Substitutions in a minibinder against an Lrp/AsnC family regulator

The target is an Lrp/AsnC family transcriptional regulator from Thermoprotei.

Target sequence: MVDEKDLKILKILASNSRIPLTHLAHELRITDVAIKKRIKRLEEDGVIIRYTIVVDPEKIGYNSVAWIGINVEPGKIIAVAKKVSELSNVIFVALASGDHEVVAEVWARNNNELAKIIEAIGKIDGVTGVYPSIVLDIIKHRTGLPE

Starting binder sequence: SEEEYFEQFMKDLREILNKYPELNKEKIEGYVEHYIRKALRFLKAGKLKSKKEAFDELKEILMMQGIKEEDADKVVEFAKKLFSQVEKLQ

Predicted starting complex, target first:
């Protein structure tokens, strides 16, 4: 279980993970040693899964970003999700309920490559429909925790 | 009626999930409800290619969430009963 100080650490790191530990310790009014201990435990317990960066896909050559809804016949959902996750252009895959059993985010260099990726997904055994949503703009990135 | 049979399945699922206070029962219940309703729609439309594969996948979903194999097998047996009951209404 995370405590209140752990939650404060997570919220600060989620918005700025490059914050010096001394600043983080000052914010929480505890020692640098205590901050390091808490962060290590959060990592070991799998509360912090990884450290990564948020990148603008267009600035590194990915001009066709899509969120893909994938309908899958019962009995094939896990296998389809695994196959989709193995595509290098796919940066996110989840099992979900609602209109689509598998949801994915694809970064393609252009619309022609995107169309080929969508076609490849549609050929996976068990896929009953593929519903791409072309991303025009990302208004808010995943760069924080809810309050 | 089909809804009565479905509600009995959901009741039996909840009884199994109550054995697991550490799990997110709301998430698991909601997902399994969606899964079973879709599989039943495929069954009634004659589009369910393999009941065995659907039940095997349900078992895998439950075990991925931390439900022990013995209890996942029980939920699959509840689902098989539900599917048989619905097939008889056809």
């Amino acid at each position: 279980m995370v405590d209140e100080k752990d939650l404060k650490i997570l919220k600060i790191l989620a918005s700025n993970s490059r914050i010096p530990l001394t600043h983080l310790a000052h914010e929480l009014r505890i020692t640098d040693v205590a901050i390091k201990k808490r962060i290590k435990r959060l990592e070991e317990d799998g509360v912090i899964i990884r450290y990564t960066i948020v990148v603008d896909p267009e600035k590194i050559g990915y001009n066709s970003v899509a969120w893909i809804g994938i309908n899958v016949e019962p009995g094939k959902i896990i296998a389809v999700a695994k196959k989709v996750s193995e595509l290098s252009n796919v940066i996110f895959v989840a099992l979900a309920s609602g209109d689509h059993e598998v949801v994915a985010e694809v970064w393609a260099r252009n619309n022609n490559e995107l169309a080929k990726i969508i076609e490849a997904i549609g050929k996976i055994d068990g896929v009953t429909g593929v519903y791409p949503s072309i991303v025009l703009d990302i208004i808010k990135h995943r760069t924080g925790l809810p309050e | 009626s089909e809804e009565e049979y479905f509600e009995q399945f959901m009741k039996d699922l909840r009884e199994i999930l109550n054995k697991y206070p550490e799990l997110n029962k709301e998430k698991i219940e909601g997902y399994v409800e969606h899964y079973i309703r879709k599989a039943l729609r495929f069954l009634k439309a004659g589009k369910l290619k393999s009941k065995k594969e659907a039940f095997d996948e349900l078992k895998e979903i439950l075990m991925m969430q931390g439900i022990k194999e013995e209890d996942a097998d029980k939920v699959v047996e509840f689902a098989k009963k539900l599917f048989s009951q619905v097939e008889k209404l056809q």

All structures and changes in binding described here are computed predictions, and none has been confirmed by measurement.

1. The first candidate carries R41E and F42W, both in the binder's second helix. Arg41 has no steady contact with the target, while Phe42 rests against target Glu73 and Pro74. Does the pair make the binder stick better? Prediction: yes, binding improves. Trp42 keeps both contacts and also reaches target Thr128. The larger ring plausibly helps, though the charge reversal at position 41 may contribute. This candidate becomes the parent, the design on which further substitutions are made.

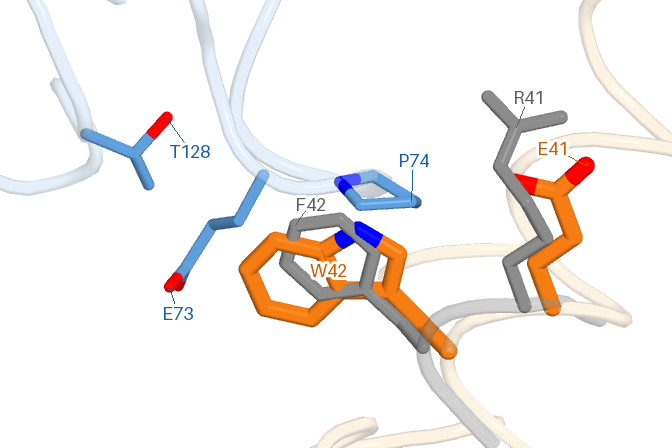
F42W and R41E with target Glu73, Pro74 and Thr128, showing old side chains in gray, new ones in orange and target residues in blue. Only one of the repeated predictions is pictured each time, with dashes for its possible hydrogen bonds; a bond that most other predictions lack is treated as absent in the text.

2. Binder Tyr35 hydrogen-bonds to the backbone of target Gly75 and leans on target Ile77, while binder Met64, in the third helix, meets target Ile78. Compared with the parent, do Y35T and M64L improve binding? Prediction: no, it declines sharply. No reliable bound arrangement emerges. Threonine is probably too short to replace the tyrosine, but the leucine may share the blame.

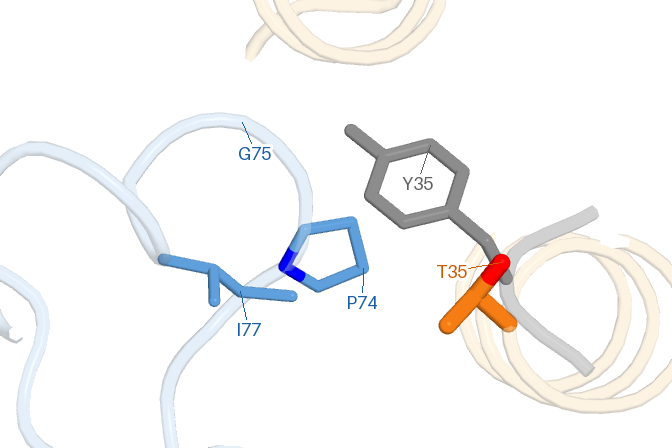
Y35T beside target Pro74, Gly75 and Ile77.

3. W42F shrinks the ring lying on target Glu73, Pro74 and Thr128, and A54M enlarges a third-helix residue that grazes target Pro74 and Gly75. Does this candidate bind less well than the parent? Prediction: no, about as well. Phe42 gives up Thr128, while Met54 settles against Pro74, so a gain may offset a loss. The parent stays.

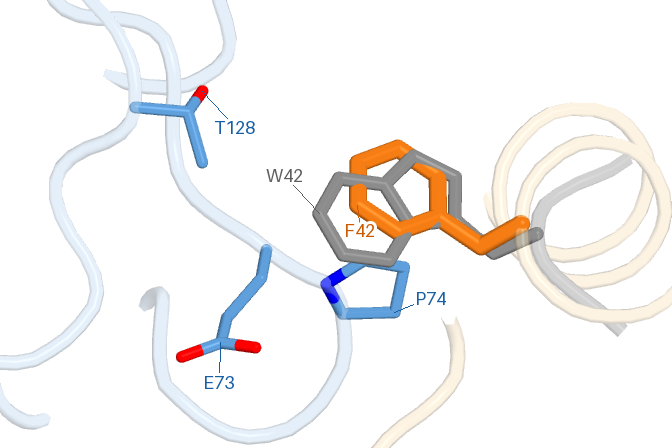
W42F beside target Glu73, Pro74 and Thr128.

4. In the binder's third helix, Glu57 hydrogen-bonds to the target backbone at Gly75, Lys76, Ile77 and Ile78, and Ala54 skims target Pro74 and Gly75. Do A54L and E57D tighten the hold? Prediction: no, binding is much worse. Leu54 adds no real packing, and Asp57 misses the hydrogen bond to Gly75. Binder Glu53 now lies against that glycine, but binder Tyr35 loses its bond there and binder Met64 leaves target Ile78. The shorter acid may pull the interface out of register.

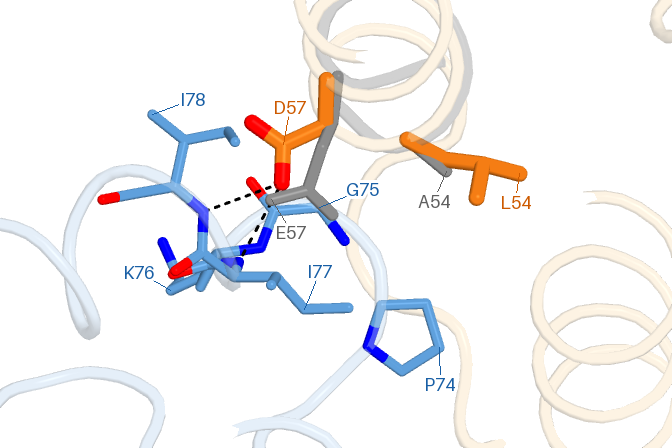
E57D and A54L with target Pro74 through Ile78.

5. W42N replaces the ring covering target Glu73, Pro74 and Thr128, and E57W replaces the acid holding the target backbone from Gly75 to Ile78. Is binding better than the parent's? Prediction: no, it falls steeply. The complex cannot be modelled with confidence. A carboxylate suits the exposed backbone NH groups where a helix begins, as one does near target Ile77. Tryptophan cannot accept those hydrogen bonds, and losing the ring at position 42 may add to the cost.

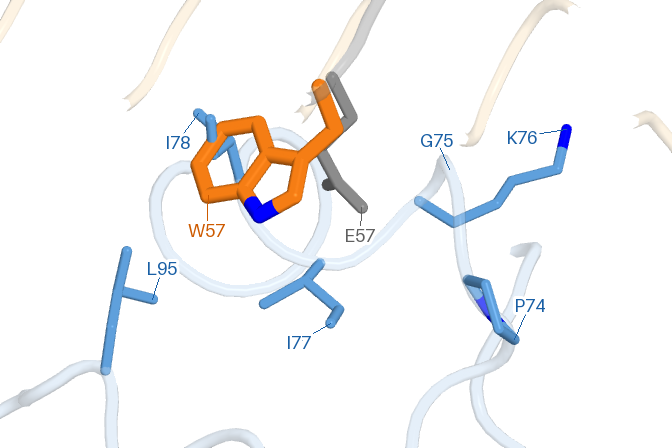
E57W, laid onto the parent's pose, with target Pro74 through Ile78 and Leu95.

6. Y35G removes the side chain that meets target Gly75 and Ile77, and E53L replaces an acid that forms a salt bridge with target Lys76 but sits near the like-charged target Glu73. Does this candidate bind less well? Prediction: yes, far less well. Gly35 makes no steady contact, Leu53 only brushes the target, and binder Met64 loses target Ile78. Binder Lys38 gains a bond to the backbone of target Asp99 and binder Ala54 meets target Pro74, apparently too little to replace the ring and salt bridge.

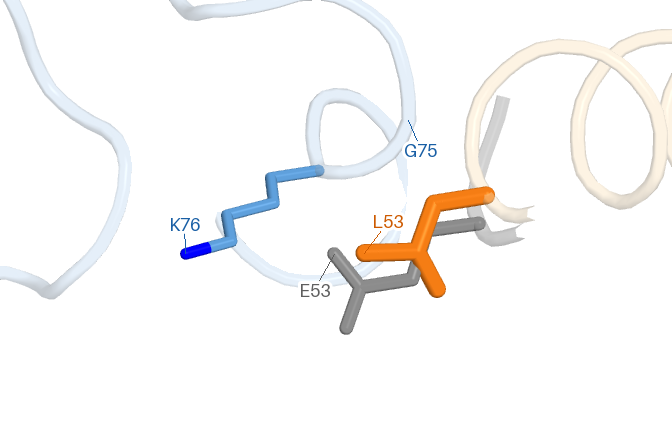
E53L beside target Gly75 and Lys76.

7. Leu48, in a binder loop, lightly touches target Pro74, and binder Glu57 holds the target backbone. Do L48R and E57S make the binder stick better? Prediction: no, they make binding much worse. There is no trustworthy pose from which to read contacts. Serine can form hydrogen bonds, but probably lacks the reach and charge this site favors.

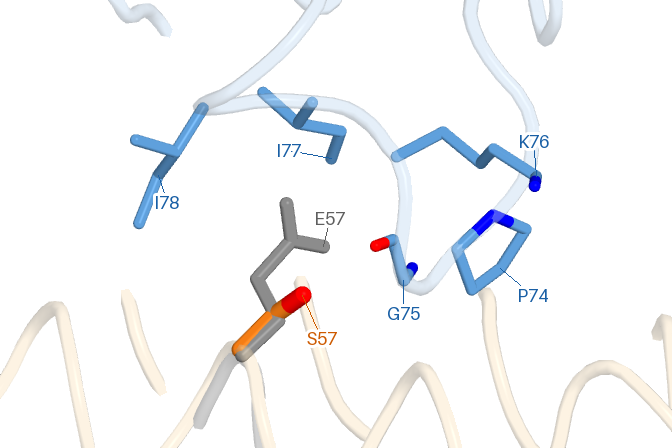
E57S, superimposed on the parent's pose, with target Pro74 through Ile78.

8. Now E57S comes with L48Q, a neutral replacement for the leucine near target Pro74. Does this version improve on the parent? Prediction: no, binding again drops heavily. The binder's placement remains uncertain. A similar result with arginine or glutamine casts suspicion on the shared serine, although both candidates also lose Leu48.

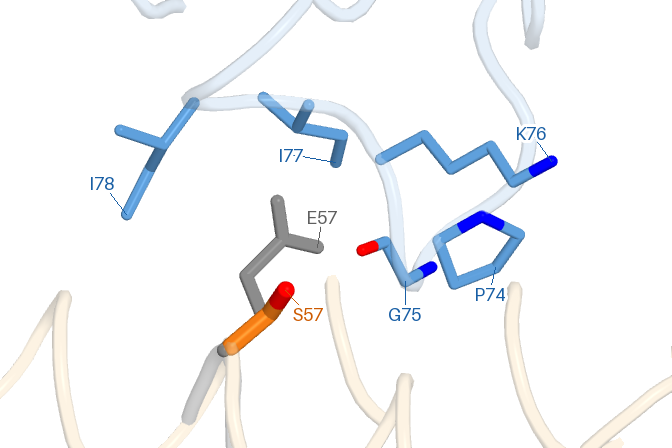
E57S with target Pro74 through Ile78.

9. In the binder's second helix, His34 lies against target Ser97 and Gly98, and Lys38 forms a salt bridge with target Glu101. Do H34F and K38R weaken binding? Prediction: no, it stays about level. Phe34 keeps the histidine's contacts and adds Glu101, while Arg38 keeps the salt bridge and bonds to the Gly98 backbone. The contacts do not explain why nothing is gained, and neither substitution is kept.

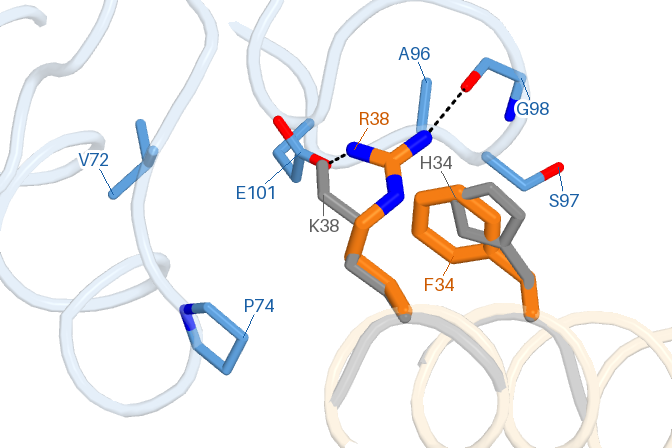
H34F and K38R with target Val72, Pro74, Ala96, Ser97, Gly98 and Glu101.

10. Y31F takes the hydroxyl from a second-helix ring resting on target Ala96, and E57Y swaps the backbone-binding acid for an aromatic. Does the binder hold on better? Prediction: no, much worse. No dependable complex is found. Tyrosine at position 57 is the likelier cause, being bulky and uncharged, but Y31F is not tested alone.

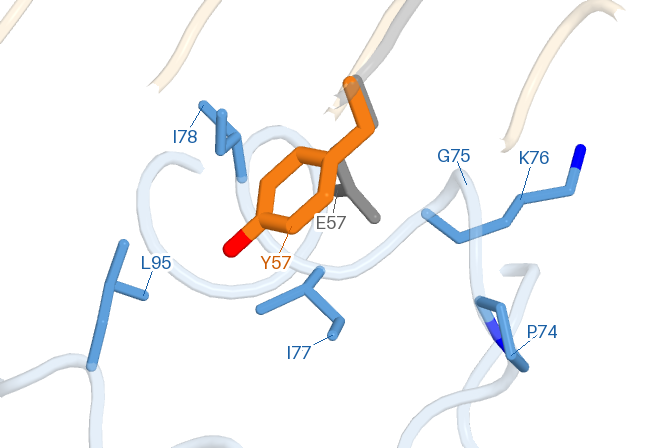
E57Y, laid onto the parent's pose, with target Pro74 through Ile78 and Leu95.

11. W42Y and E57D are both conservative, keeping a ring by target Glu73, Pro74 and Thr128 and an acid by the target backbone. Is binding improved over the parent? Prediction: no, it declines greatly. Tyr42 misses Thr128, and Asp57 bonds only to target Lys76 and Ile77. Despite some new packing nearby, binder Tyr35 loses its bond to target Gly75 and binder Met64 leaves target Ile78. Candidate 4 shows the same two losses, suggesting that glutamate's length matters even when the charge is preserved.

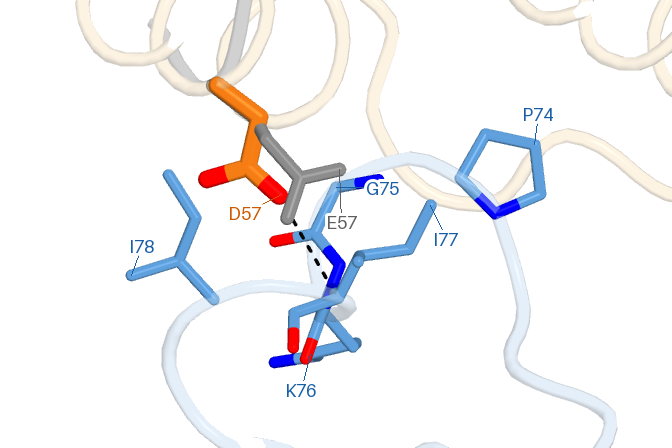
E57D with target Pro74 through Ile78.

12. K38Y removes the lysine paired with target Glu101, and E57R reverses the charge facing the target backbone from Gly75 to Ile78. Does this candidate bind less well than the parent? Prediction: yes, by a wide margin. The binder cannot be placed reliably. Arginine donates hydrogen bonds where an acceptor seems needed, and the missing salt bridge may hurt too.

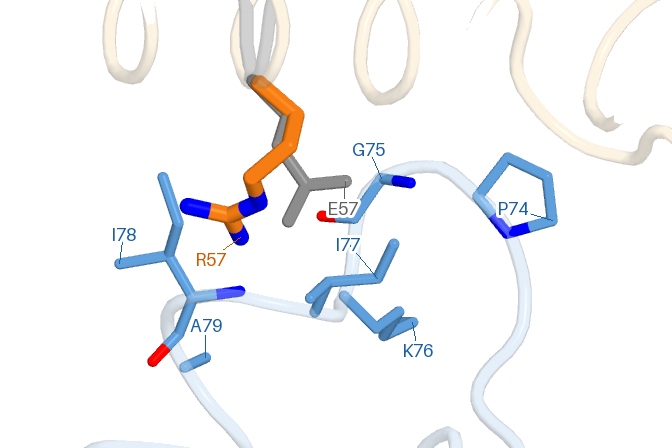
E57R, superimposed on the parent's pose, with target Pro74 through Ala79.

13. Binder His34 contacts target Ser97 and Gly98, and binder Trp42 covers target Glu73, Pro74 and Thr128. Do H34Y and W42Y make the binder stick better? Prediction: yes, binding improves. Tyr34 keeps the old contacts, lies against target Glu101, and hydrogen-bonds to both Glu101 and the Gly98 backbone. Tyr42 loses Thr128, while binder Lys49 now rests on target Glu73 and binder Glu53 no longer crowds that acid. Since Phe34 lacks these hydrogen bonds in candidate 9, the hydroxyl is a plausible source of the gain, though it is not isolated. Both substitutions pass into the new parent.

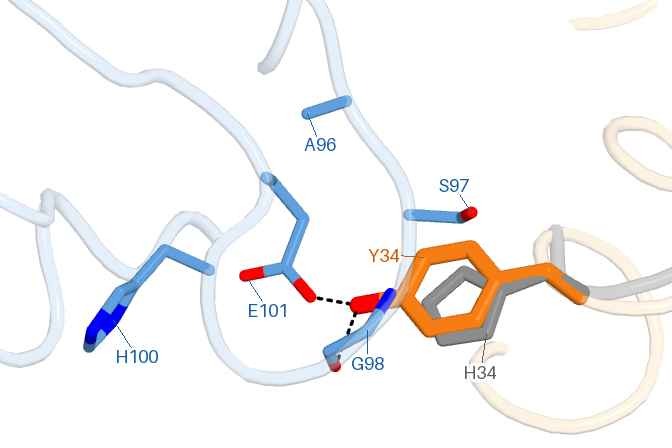
H34Y with target Ala96, Ser97, Gly98, His100 and Glu101.

14. In this parent, Leu48 grazes target Pro74, and Glu57 bonds to the backbone of target Gly75, Ile77 and Ile78. Do L48N and E57P improve binding? Prediction: no, it is far weaker. No convincing pose results. Proline offers no carboxylate and may also distort the binder's third helix, while the asparagine's share is unknown.

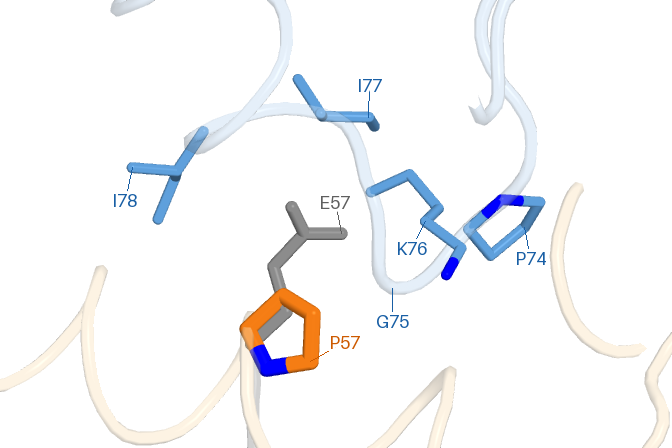
E57P, laid onto the parent's pose, with target Pro74 through Ile78.

15. Y42W enlarges the ring on target Glu73 and Pro74, and I67V trims a loop residue with no steady target contact. Does this candidate bind less well than the parent? Prediction: no, it binds better. Trp42 regains target Thr128 and binder Leu48 closes onto target Pro74, although binder Lys49 loses its packing and salt bridge with target Glu73. Val67 has no steady contact either, so tryptophan is the likelier contributor, as in candidate 1. This becomes the parent, with both substitutions.

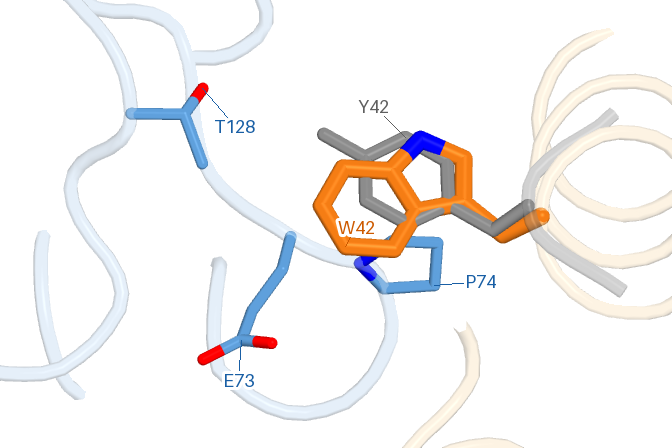
Y42W beside target Glu73, Pro74 and Thr128.

16. Binder Ala39, in the second helix, sits against target Pro74, and binder Glu53 pairs with target Lys76. Do A39I and E53Y strengthen the hold? Prediction: no, binding is worse. Ile39 still meets Pro74, but binder Leu48 no longer does, and Tyr53 only skims target Gly75. Binder Lys49 recovers its salt bridge with target Glu73, which may not make up for the lost Lys76 pairing or for possible crowding at the proline. The parent stays.

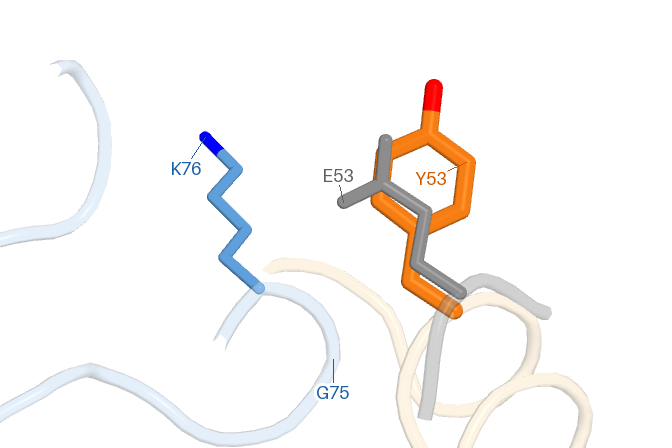
E53Y beside target Gly75 and Lys76.

The best design overall is candidate 15, which carries H34Y, R41E, F42W and I67V relative to the start and is predicted to bind far better, with a confidently modelled interface.

Final binder sequence: SEEEYFEQFMKDLREILNKYPELNKEKIEGYVEYYIRKALEWLKAGKLKSKKEAFDELKEILMMQGVKEEDADKVVEFAKKLFSQVEKLQ

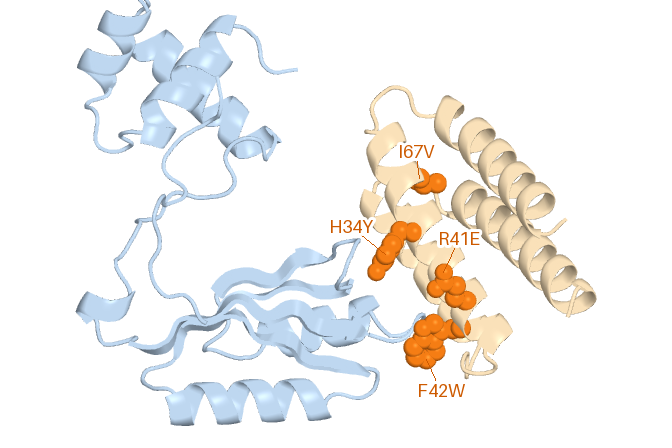
The whole final complex, with the target in pale blue, the binder in pale orange and side chains that differ from the start as orange spheres.

What does this target want from a binder? The predictions most consistently favor glutamate at binder position 57, with the length and charge to hold the target backbone around Gly75 to Ile78. They also favor aromatics along the binder's second helix: Tyr31 on target Ala96 and Ser97, Tyr34 bonding to target Gly98 and Glu101, Tyr35 at target Gly75 and Ile77, and Trp42 across target Glu73, Pro74 and Thr128. Around these, binder Ala39 and Leu48 give target Pro74 a nonpolar surface, binder Met64 covers target Ile78, and binder Glu53 and Glu60 pair with target Lys76 and Lys82.

The predictions disfavor replacing binder Glu57, even with aspartate, shrinking Tyr35, or trading the acid at position 53 for leucine or tyrosine. Because every candidate changes two residues, each of these preferences is an inference from recurring patterns.